# An antibody Fv against a RelE/ParE family toxin

Our target was a bacterial toxin of the RelE/ParE family, from a type II toxin-antitoxin system. The site lay toward its N terminus, on an opening strand and the helices that follow, where acidic side chains sat among hydrophobic ones.

Here is the target: MRIIWSPLAVDRASEIADYIAQDKPSAAEKWIDTVFSKVEQLKSSPEIGRIVPEIKDSQFRELIYGNYRIIYRIETKQISILTIRHGKQILPINEIRLQA

And here is the starting Fv: VH: QVQLVESGGGVVRPGRSLRLSCAASGFTSDPKAMNWVRQAPGKGLEWVAYISYSGSVKYYRDSVKGRFTISRDDSKNTLYLQMNSLRTEDTAVYYCARKESQKLITILYAETMAVWGLGTTVTVSS VL: DIVMTQSPLSLSVTPGEPASISCRSSQSLYHRHLGNQLDWYLQKPGHSPQLLIYLASNRASGVPDRFSGSGSGTEYTLKISRVEAEDVGVYYCMQTRLHPYTFGQGTKLEIK

Co-folded model of the target and the binder:
């Protein structure tokens, strides 16, 4: 299955990496490398992420990395990376649905 | 086709303040990261400040840190640079530049300054 | 800060002849996921900078195919296969690998 990053997911990943880099650039490097590595696993194992509890739809899943949630949707021929959010943030279900 | 127009430049004495604005027009449905870049008379380009798409992350070149503040108001499609305690070495044309995602975005962060404003001139002289 | 060094700082080219501009960085601009984070800009006389090449080798929209970029790591090259009068201006490389973003000194291209 192909991995497709939404524009929002790209903007959020870039911003989080920039935020981490303000404290320690090497930590930002490790963070982004790990995010790409975790997302890559979805090509062969699309259902390894848990179902997003706020949405209650088995298409919408998440990978957890530290305090970050990588929100994705399983589609017929692809996996869409929808957003990345801090675990303490309220998930904007409407924003995620608009990406659908 | 986003167009950027800077304003707020002028001639001021050292120690004074100016506020630059960068108005975006055309299609601007999504906020993007923005930069200020300056060019002193007869000199090369120099990056000044960065603000992330949401405004939550900001970077400054060391020589302006503590004196300049970058900000954005997305309801007005406007980027700002507040310049306090101006020095003669701040004399330059100031450009705003908008980052755009490029064709490689399926798995990559190709963030480039693809859209530039026309520039506004700041002269700091005693 | 990553120091960007361009050479030559100026060149004079006969129309129709090739031109080549080098850019060297003080550390690698390579990112394993994002590629070589080096962009090229042209500033024509009296104009704002315009993007020519991004990620070392990709032409921006509307840039003629006589412009090409190459290189990796710490060494990058911009080539113009046949210089035209409209190519006059100052060429800058810029790295986006780390904040603060930094430019080369610029290379002024003139027509003989």
């Amino acid at each position: 299955m192909r991995i497709i990053w939404s524009p929002l997911a790209v903007d959020r990943a870039s911003e989080i990496a920039d935020y981490i880099a303000q404290d320690k650039p090497s930590a930002a490097e490790k963070w982004i490398d790990t995010v790409f590595s975790k997302v890559e696993q979805l090509k062969s194992s699309p259902e390894i992420g848990r179902i997003v509890p706020e949405i209650k739809d088995s298409q919408f899943r998440e990978l957890i990395y530290g305090n970050y949630r990588i929100i994705y949707r399983i589609e017929t021929k692809q996996i869409s990376i929808l957003t990345i959010r801090h675990g303490k943030q309220i998930l904007p279900i409407n924003e995620i649905r608009l990406q659908a | 086709q986003v167009q950027l127009v800077e304003s707020g430049g002028g001639v001021v004495r050292p120690g004074r303040s100016l506020r630059l604005s960068c108005a975006a027009s055309g299609f601007t449905s999504d906020p993007k990261a923005m930069n200020w870049v300056r060019q002193a008379p007869g000199k090369g380009l120099e990056w000044v400040a960065y603000i992330s798409y949401s405004g939550s992350v900001k970077y400054y070149r060391d020589s302006v840190k503590g004196r300049f503040t970058i900000s954005r108001d997305d309801s007005k499609n406007t980027l700002y640079l507040q310049m306090n305690s101006l020095r003669t070495e701040d004399t330059a044309v100031y450009y705003c530049a908008r980052k755009e995602s490029q064709k490689l975005i399926t798995i990559l962060y190709a963030e480039t300054m693809a859209v530039w404003g026309l520039g506004t001139t700041v002269t700091v002289s005693s | 800060d990553i120091v960007m060094t361009q050479s030559p700082l100026s060149l004079s080219v006969t129309p129709g002849e090739p031109a080549s501009i080098s850019c060297r960085s003080s550390q690698s601009l390579y990112h394993r996921h994002l590629g070589n984070q080096l962009d090229w800009y042209l500033q024509k006389p009296g104009h704002s900078p315009q993007l020519l090449i991004y990620l070392a080798s990709n032409r921006a929209s509307g840039v003629p195919d006589r412009f090409s970029g190459s290189g990796s790591g710490t060494e990058y090259t911009l080539k113009i296969s046949r210089v035209e009068a409209e190519d006059v201006g100052v060429y800058y490389c810029m790295q986006t690998r780390l904040h603060p973003y930094t430019f080369g000194q610029g290379t002024k291209l003139e027509i003989k």

I'll mark the binder's heavy and light chains as HC and LC, and residues without either label belong to the target. Numbering is sequential along each chain, not by an antibody scheme. All structures and effects on binding were computed, and none was measured. Each mutant was built on the best design up to that point, which I'll call the working design.

## CDR-H3 at the start of the first helix

Let's begin with HC Ser101→His. This mutant was predicted to bind the target more avidly than the starting Fv. Serine had made no lasting contact, whereas histidine packed against Pro7 and Val10 and hydrogen-bonded to Asp11. Its ring plausibly suited this mixed patch by offering both a flat face and a polar nitrogen. The swap went into the working design.

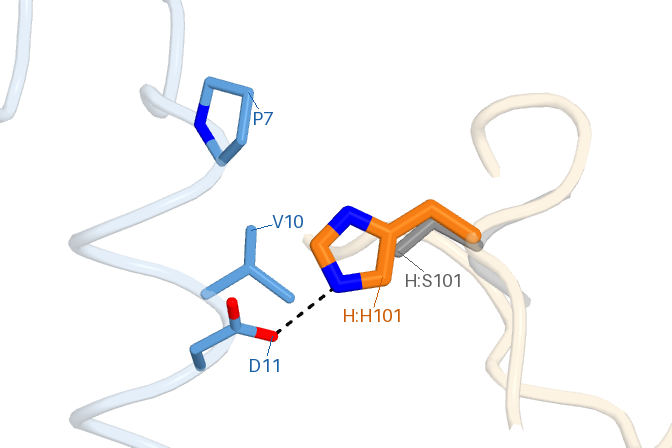
HC Ser101→His, with the old side chain in gray, the new one in orange, and target Pro7, Val10 and Asp11 in blue. Dashes in these pictures mark polar contacts in a single prediction; the discussion ignores those that don't recur across predictions.

## CDR-H2 around Glu15

For HC Ser52→Tyr, the computed affinity declined sharply. Serine had nestled against Glu15 and hydrogen-bonded to it. Tyrosine lay against Ala21 and Pro25 instead, with the binder in a different pose. I'd infer that the ring couldn't fit where the small hydroxyl had.

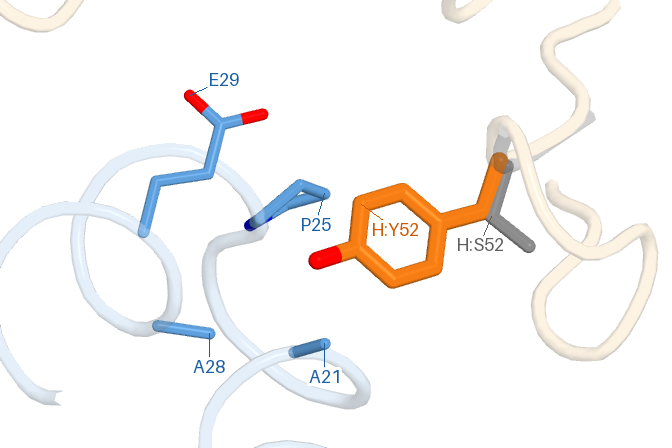
HC Ser52→Tyr with target Ala21, Pro25, Ala28 and Glu29, the old binder laid onto the new pose.

Versus the working design, the HC Gly55→Arg mutant was predicted to be much the weaker binder. Both residues only grazed Glu15, so the added charge bought no salt bridge, and next door HC Ser54 lost its backbone hydrogen bond to Glu15. Glycine may have permitted a turn that arginine strained.

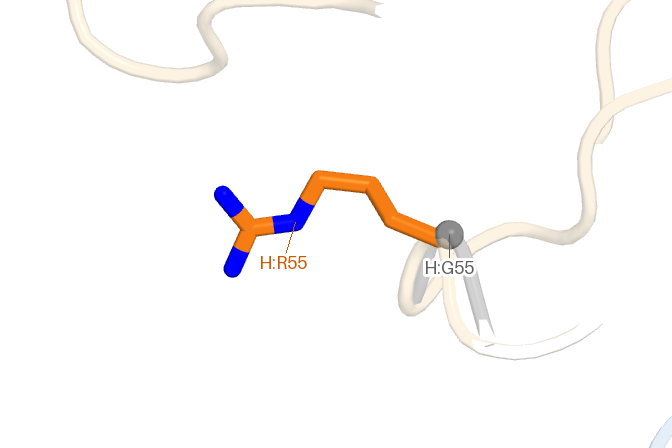
HC Gly55→Arg, with no target residue close enough to be drawn.

With HC Tyr53→Asp, modelled binding deteriorated severely. Tyrosine had stretched across Asp11, Arg12 and Glu15, hydrogen-bonding to Arg12. The mutant couldn't be placed reliably, so I have no new contacts to describe. Still, removing a broad ring and putting an acid near Asp11 and Glu15 would be expected to cost both packing and electrostatics.

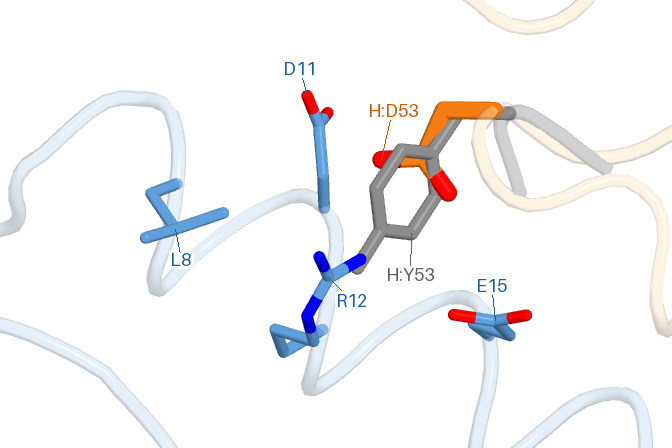
HC Tyr53→Asp with target Leu8, Asp11, Arg12 and Glu15.

## CDR-H3 beside Val10

With the working design as the baseline, HC Tyr109→Phe kept predicted affinity about level. Tyrosine had rested on Val10, and phenylalanine reached Trp5, Ala13 and Phe36 as well. Meanwhile HC Glu111 no longer sat close to the like-charged Asp11, but HC His101 lost its hydrogen bond to Asp11 and HC Leu108 came off Phe36. Gains and losses may have cancelled, and tyrosine stayed.

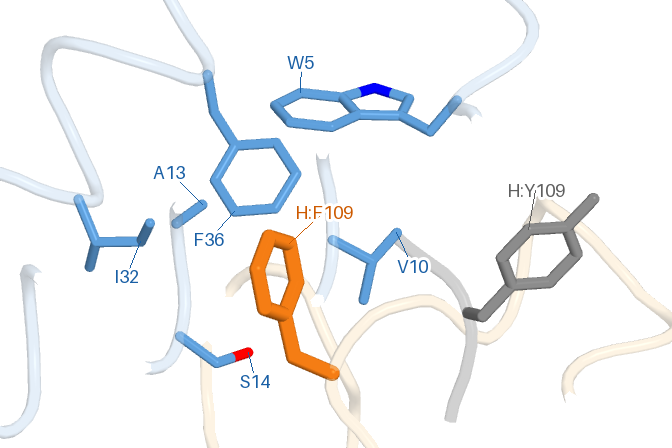
HC Tyr109→Phe with target residues including Trp5, Val10, Ala13 and Phe36, the old binder laid onto the new pose.

## Both chains around Asp18

Back in CDR-H2, the HC Val57→Ile mutant's modelled grip on the target was looser than before. Isoleucine touched Glu15, Asp18 and Tyr19, just as valine had. But consider the neighbours: hydrogen bonds disappeared between HC Tyr50 and Asp18, the HC Ser54 backbone and Glu15, and HC Tyr59 and the Asp18 backbone. An extra methyl group may have been enough to nudge the loop out of alignment.

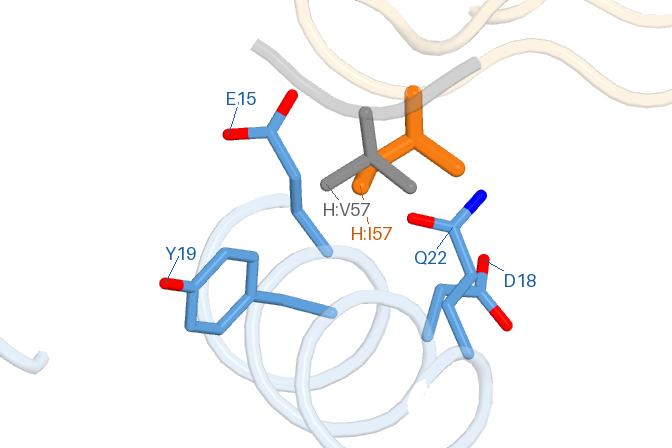
HC Val57→Ile with target Glu15, Asp18, Tyr19 and Gln22.

The LC His99→Glu mutant, in CDR-L3, was expected to bind far less avidly than the working design. Histidine had merely brushed Asp18, while glutamate brought a negative charge close to it, and HC Tyr59 lost its hydrogen bond to the Gln22 backbone. Repulsion was the likely cause, so even a position making little contact seemed to need a compatible charge.

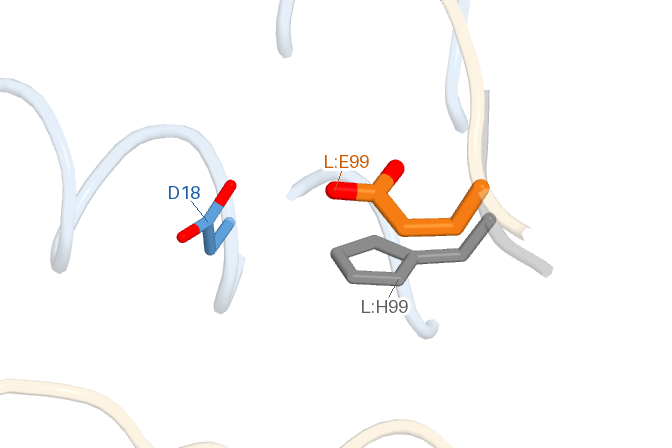
LC His99→Glu beside target Asp18.

## CDR-H3 along the strand

For HC Ile107→Trp, the predicted affinity held roughly steady. Isoleucine had only skimmed Trp5. Tryptophan packed against Ile4 and Trp5 and made a backbone-to-backbone hydrogen bond with Trp5, but HC Leu108 lost its contact with Phe36. The loop seemed to trade one foothold for another, and the swap wasn't kept.

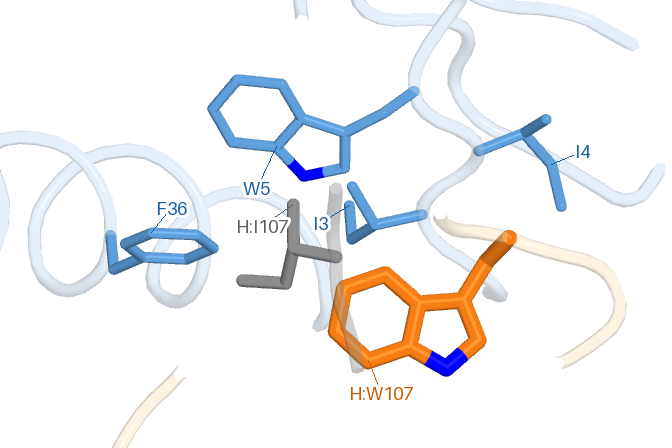
HC Ile107→Trp with target Ile3, Ile4, Trp5 and Phe36, the old binder laid onto the new pose.

## The heavy chain facing Glu15 and Asp11

Versus the working design, HC Ser54→Arg was computed to give a far weaker binder. This CDR-H2 serine had hydrogen-bonded to Glu15 through both backbone and side chain, and with arginine no trustworthy pose emerged. You might expect arginine to suit a glutamate, but its long side chain probably couldn't reproduce that close-range geometry.

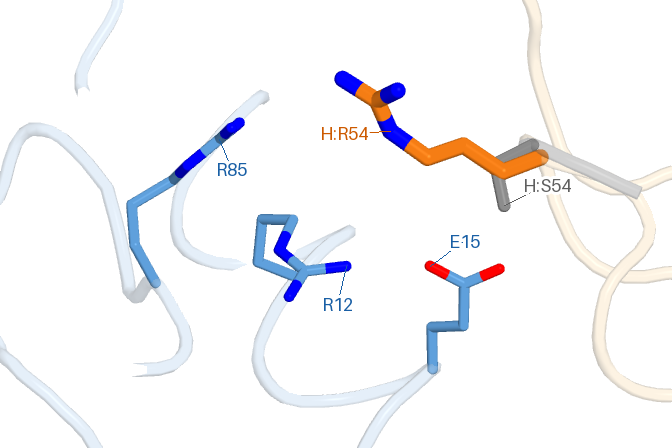
HC Ser54→Arg with target Arg12, Glu15 and Arg85.

With HC Lys32→Gln, in CDR-H1, predicted binding deteriorated badly. Lysine had formed a salt bridge with Asp11, which glutamine scarcely reached. The hydrogen bond from HC Tyr59 to the Gln22 backbone went too. A shorter, neutral amide was apparently no substitute for the positive charge.

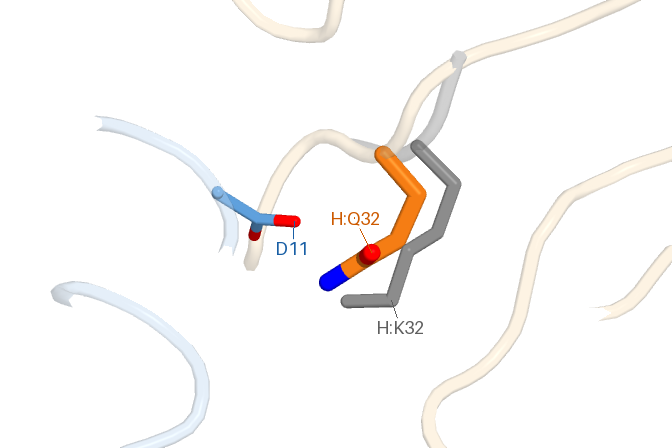
HC Lys32→Gln beside target Asp11.

Taking the working design as the baseline, HC Glu111→Leu in CDR-H3 raised the modelled affinity. Glutamate had hydrogen-bonded to Ser14, but at the price of sitting near the negative Asp11. Leucine packed against Val10 instead, while HC His101 gained a hydrogen bond to the Pro7 backbone and HC Ile107 came to rest on Arg2. Less repulsion and new packing probably outweighed the lost bond. This swap joined HC His101 in the working design.

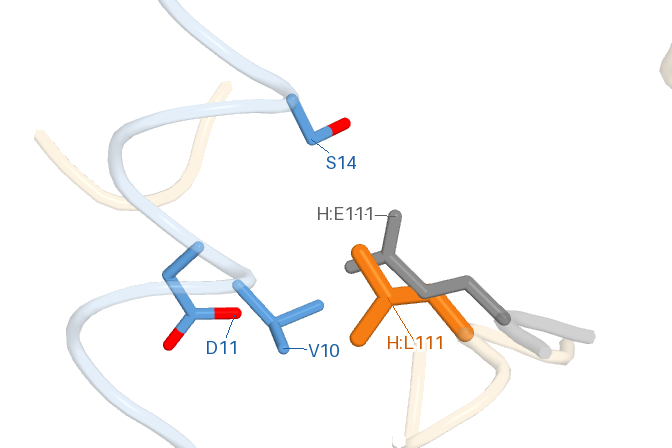
HC Glu111→Leu with target Val10, Asp11 and Ser14.

## CDR-L1 on the second helix

The LC His33→Lys mutant's predicted grip was looser than the working design's. Lysine kept histidine's packing against Asp33 and Phe36 and added a hydrogen bond to Ser37, while HC Tyr50 gained packing against Asp18. The contacts don't explain the decline, although a flexible chain may have suited Phe36 less well than a ring.

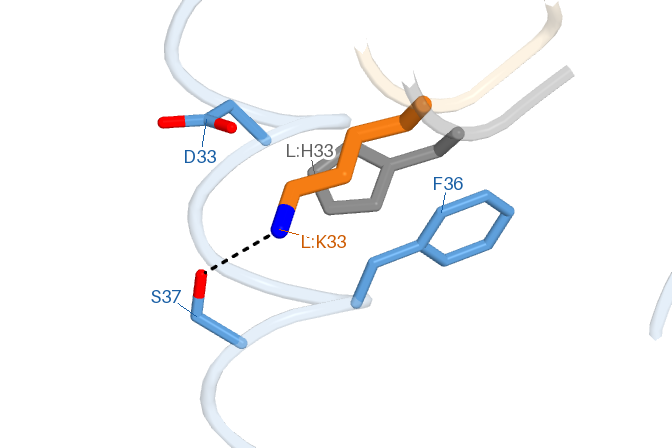
LC His33→Lys with target Asp33, Phe36 and Ser37.

## CDR-H2 near Gln22

The HC Tyr59→His mutant was expected to bind less avidly than the working design. Tyrosine had packed against Asp18 and Gln22 and hydrogen-bonded to the backbone of each. Histidine retained only the bond to Asp18 and the packing against Gln22. The smaller ring presumably couldn't span the same distance, and new packing of HC Tyr50 against Asp18 didn't appear to compensate.

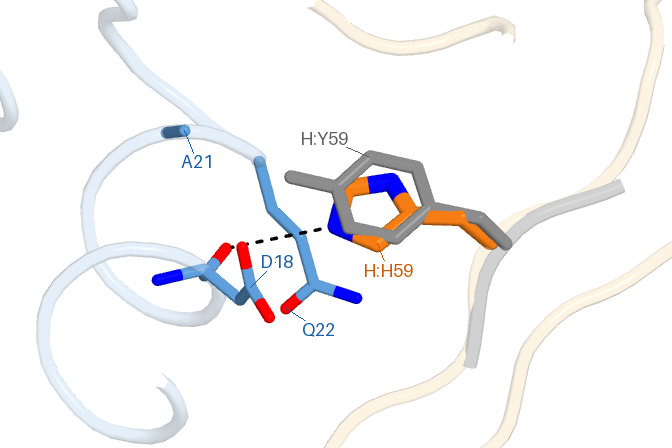
HC Tyr59→His with target Asp18, Ala21 and Gln22.

## CDR-H3 from strand to helix

For HC Ile107→Gly, the computed affinity improved. By now isoleucine lay against Arg2, Ile3 and Ile4 and made the backbone hydrogen bond with Trp5. Glycine shed that packing and kept the bond, so contacts alone don't account for the gain. Recall that tryptophan had brought no predicted benefit in an earlier background. Perhaps backbone pairing mattered more than bulk, and glycine allowed it with less strain. The working design took this swap too.

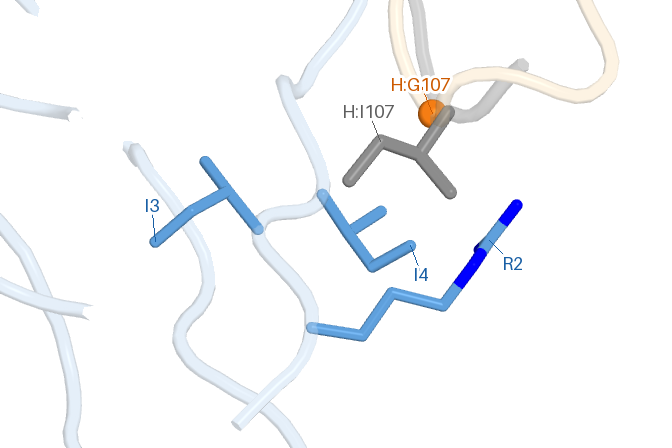
HC Ile107→Gly with target Arg2, Ile3 and Ile4.

Versus that working design, the HC Leu111→Phe mutant was predicted to be a much weaker binder. Leucine had touched Val10, whereas phenylalanine also pressed against Asp11 and Ser14, and HC His101 lost its bond to the Pro7 backbone. The rigid ring probably crowded these polar residues, suggesting that size mattered here as well as charge. Leucine stayed.

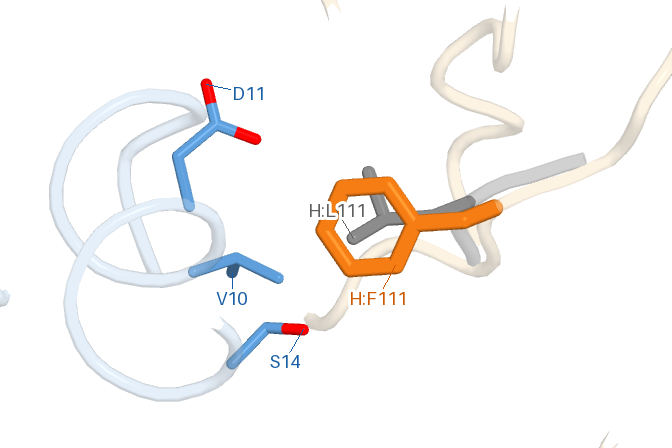
HC Leu111→Phe with target Val10, Asp11 and Ser14.

## The whole interface

The best design overall carried HC Ser101→His, HC Glu111→Leu and HC Ile107→Gly. It was predicted to bind far better than the starting Fv, with a confidently modelled interface.

Here is its sequence: VH: QVQLVESGGGVVRPGRSLRLSCAASGFTSDPKAMNWVRQAPGKGLEWVAYISYSGSVKYYRDSVKGRFTISRDDSKNTLYLQMNSLRTEDTAVYYCARKEHQKLITGLYALTMAVWGLGTTVTVSS VL: DIVMTQSPLSLSVTPGEPASISCRSSQSLYHRHLGNQLDWYLQKPGHSPQLLIYLASNRASGVPDRFSGSGSGTEYTLKISRVEAEDVGVYYCMQTRLHPYTFGQGTKLEIK

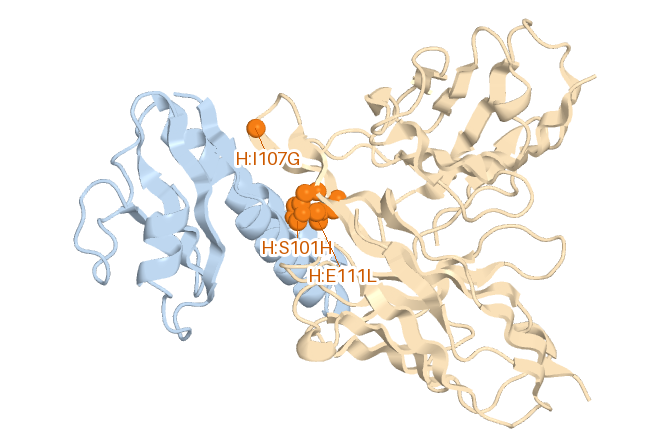
The whole final complex, with the target in pale blue, the binder in pale orange, and side chains that differ from the start as orange spheres.

So what did this target want? Along the first helix, the predictions favored a closely fitted CDR-H2. Small hydroxyls at HC Ser52, HC Ser54 and HC Ser56 held Glu15, with flexible HC Gly55 and compact HC Val57 alongside. HC Tyr53 covered Asp11, Arg12 and Glu15, HC Tyr50 bonded to Asp18, and HC Tyr59 bridged Asp18 and Gln22. In CDR-H1, positive HC Lys32 was preferred to glutamine, although its salt bridge wasn't among the final contacts.

In CDR-H3, they favored a polar ring at HC 101, a medium-sized aliphatic side chain at HC 111, and glycine at HC 107 pairing with the strand. HC Leu108 covered Trp5 and Phe36, and either tyrosine or phenylalanine served at HC 109. On the second helix, LC His33 met Asp33 and Phe36, while LC Arg97 paired with Glu29.

The predictions argued against acids near Asp11, Glu15 or Asp18, against added bulk in the CDR-H2 turn even when positively charged, and against phenylalanine at HC 111. Extra contacts often brought no predicted gain, and a side chain's size, charge and effect on its neighbours were the better guide.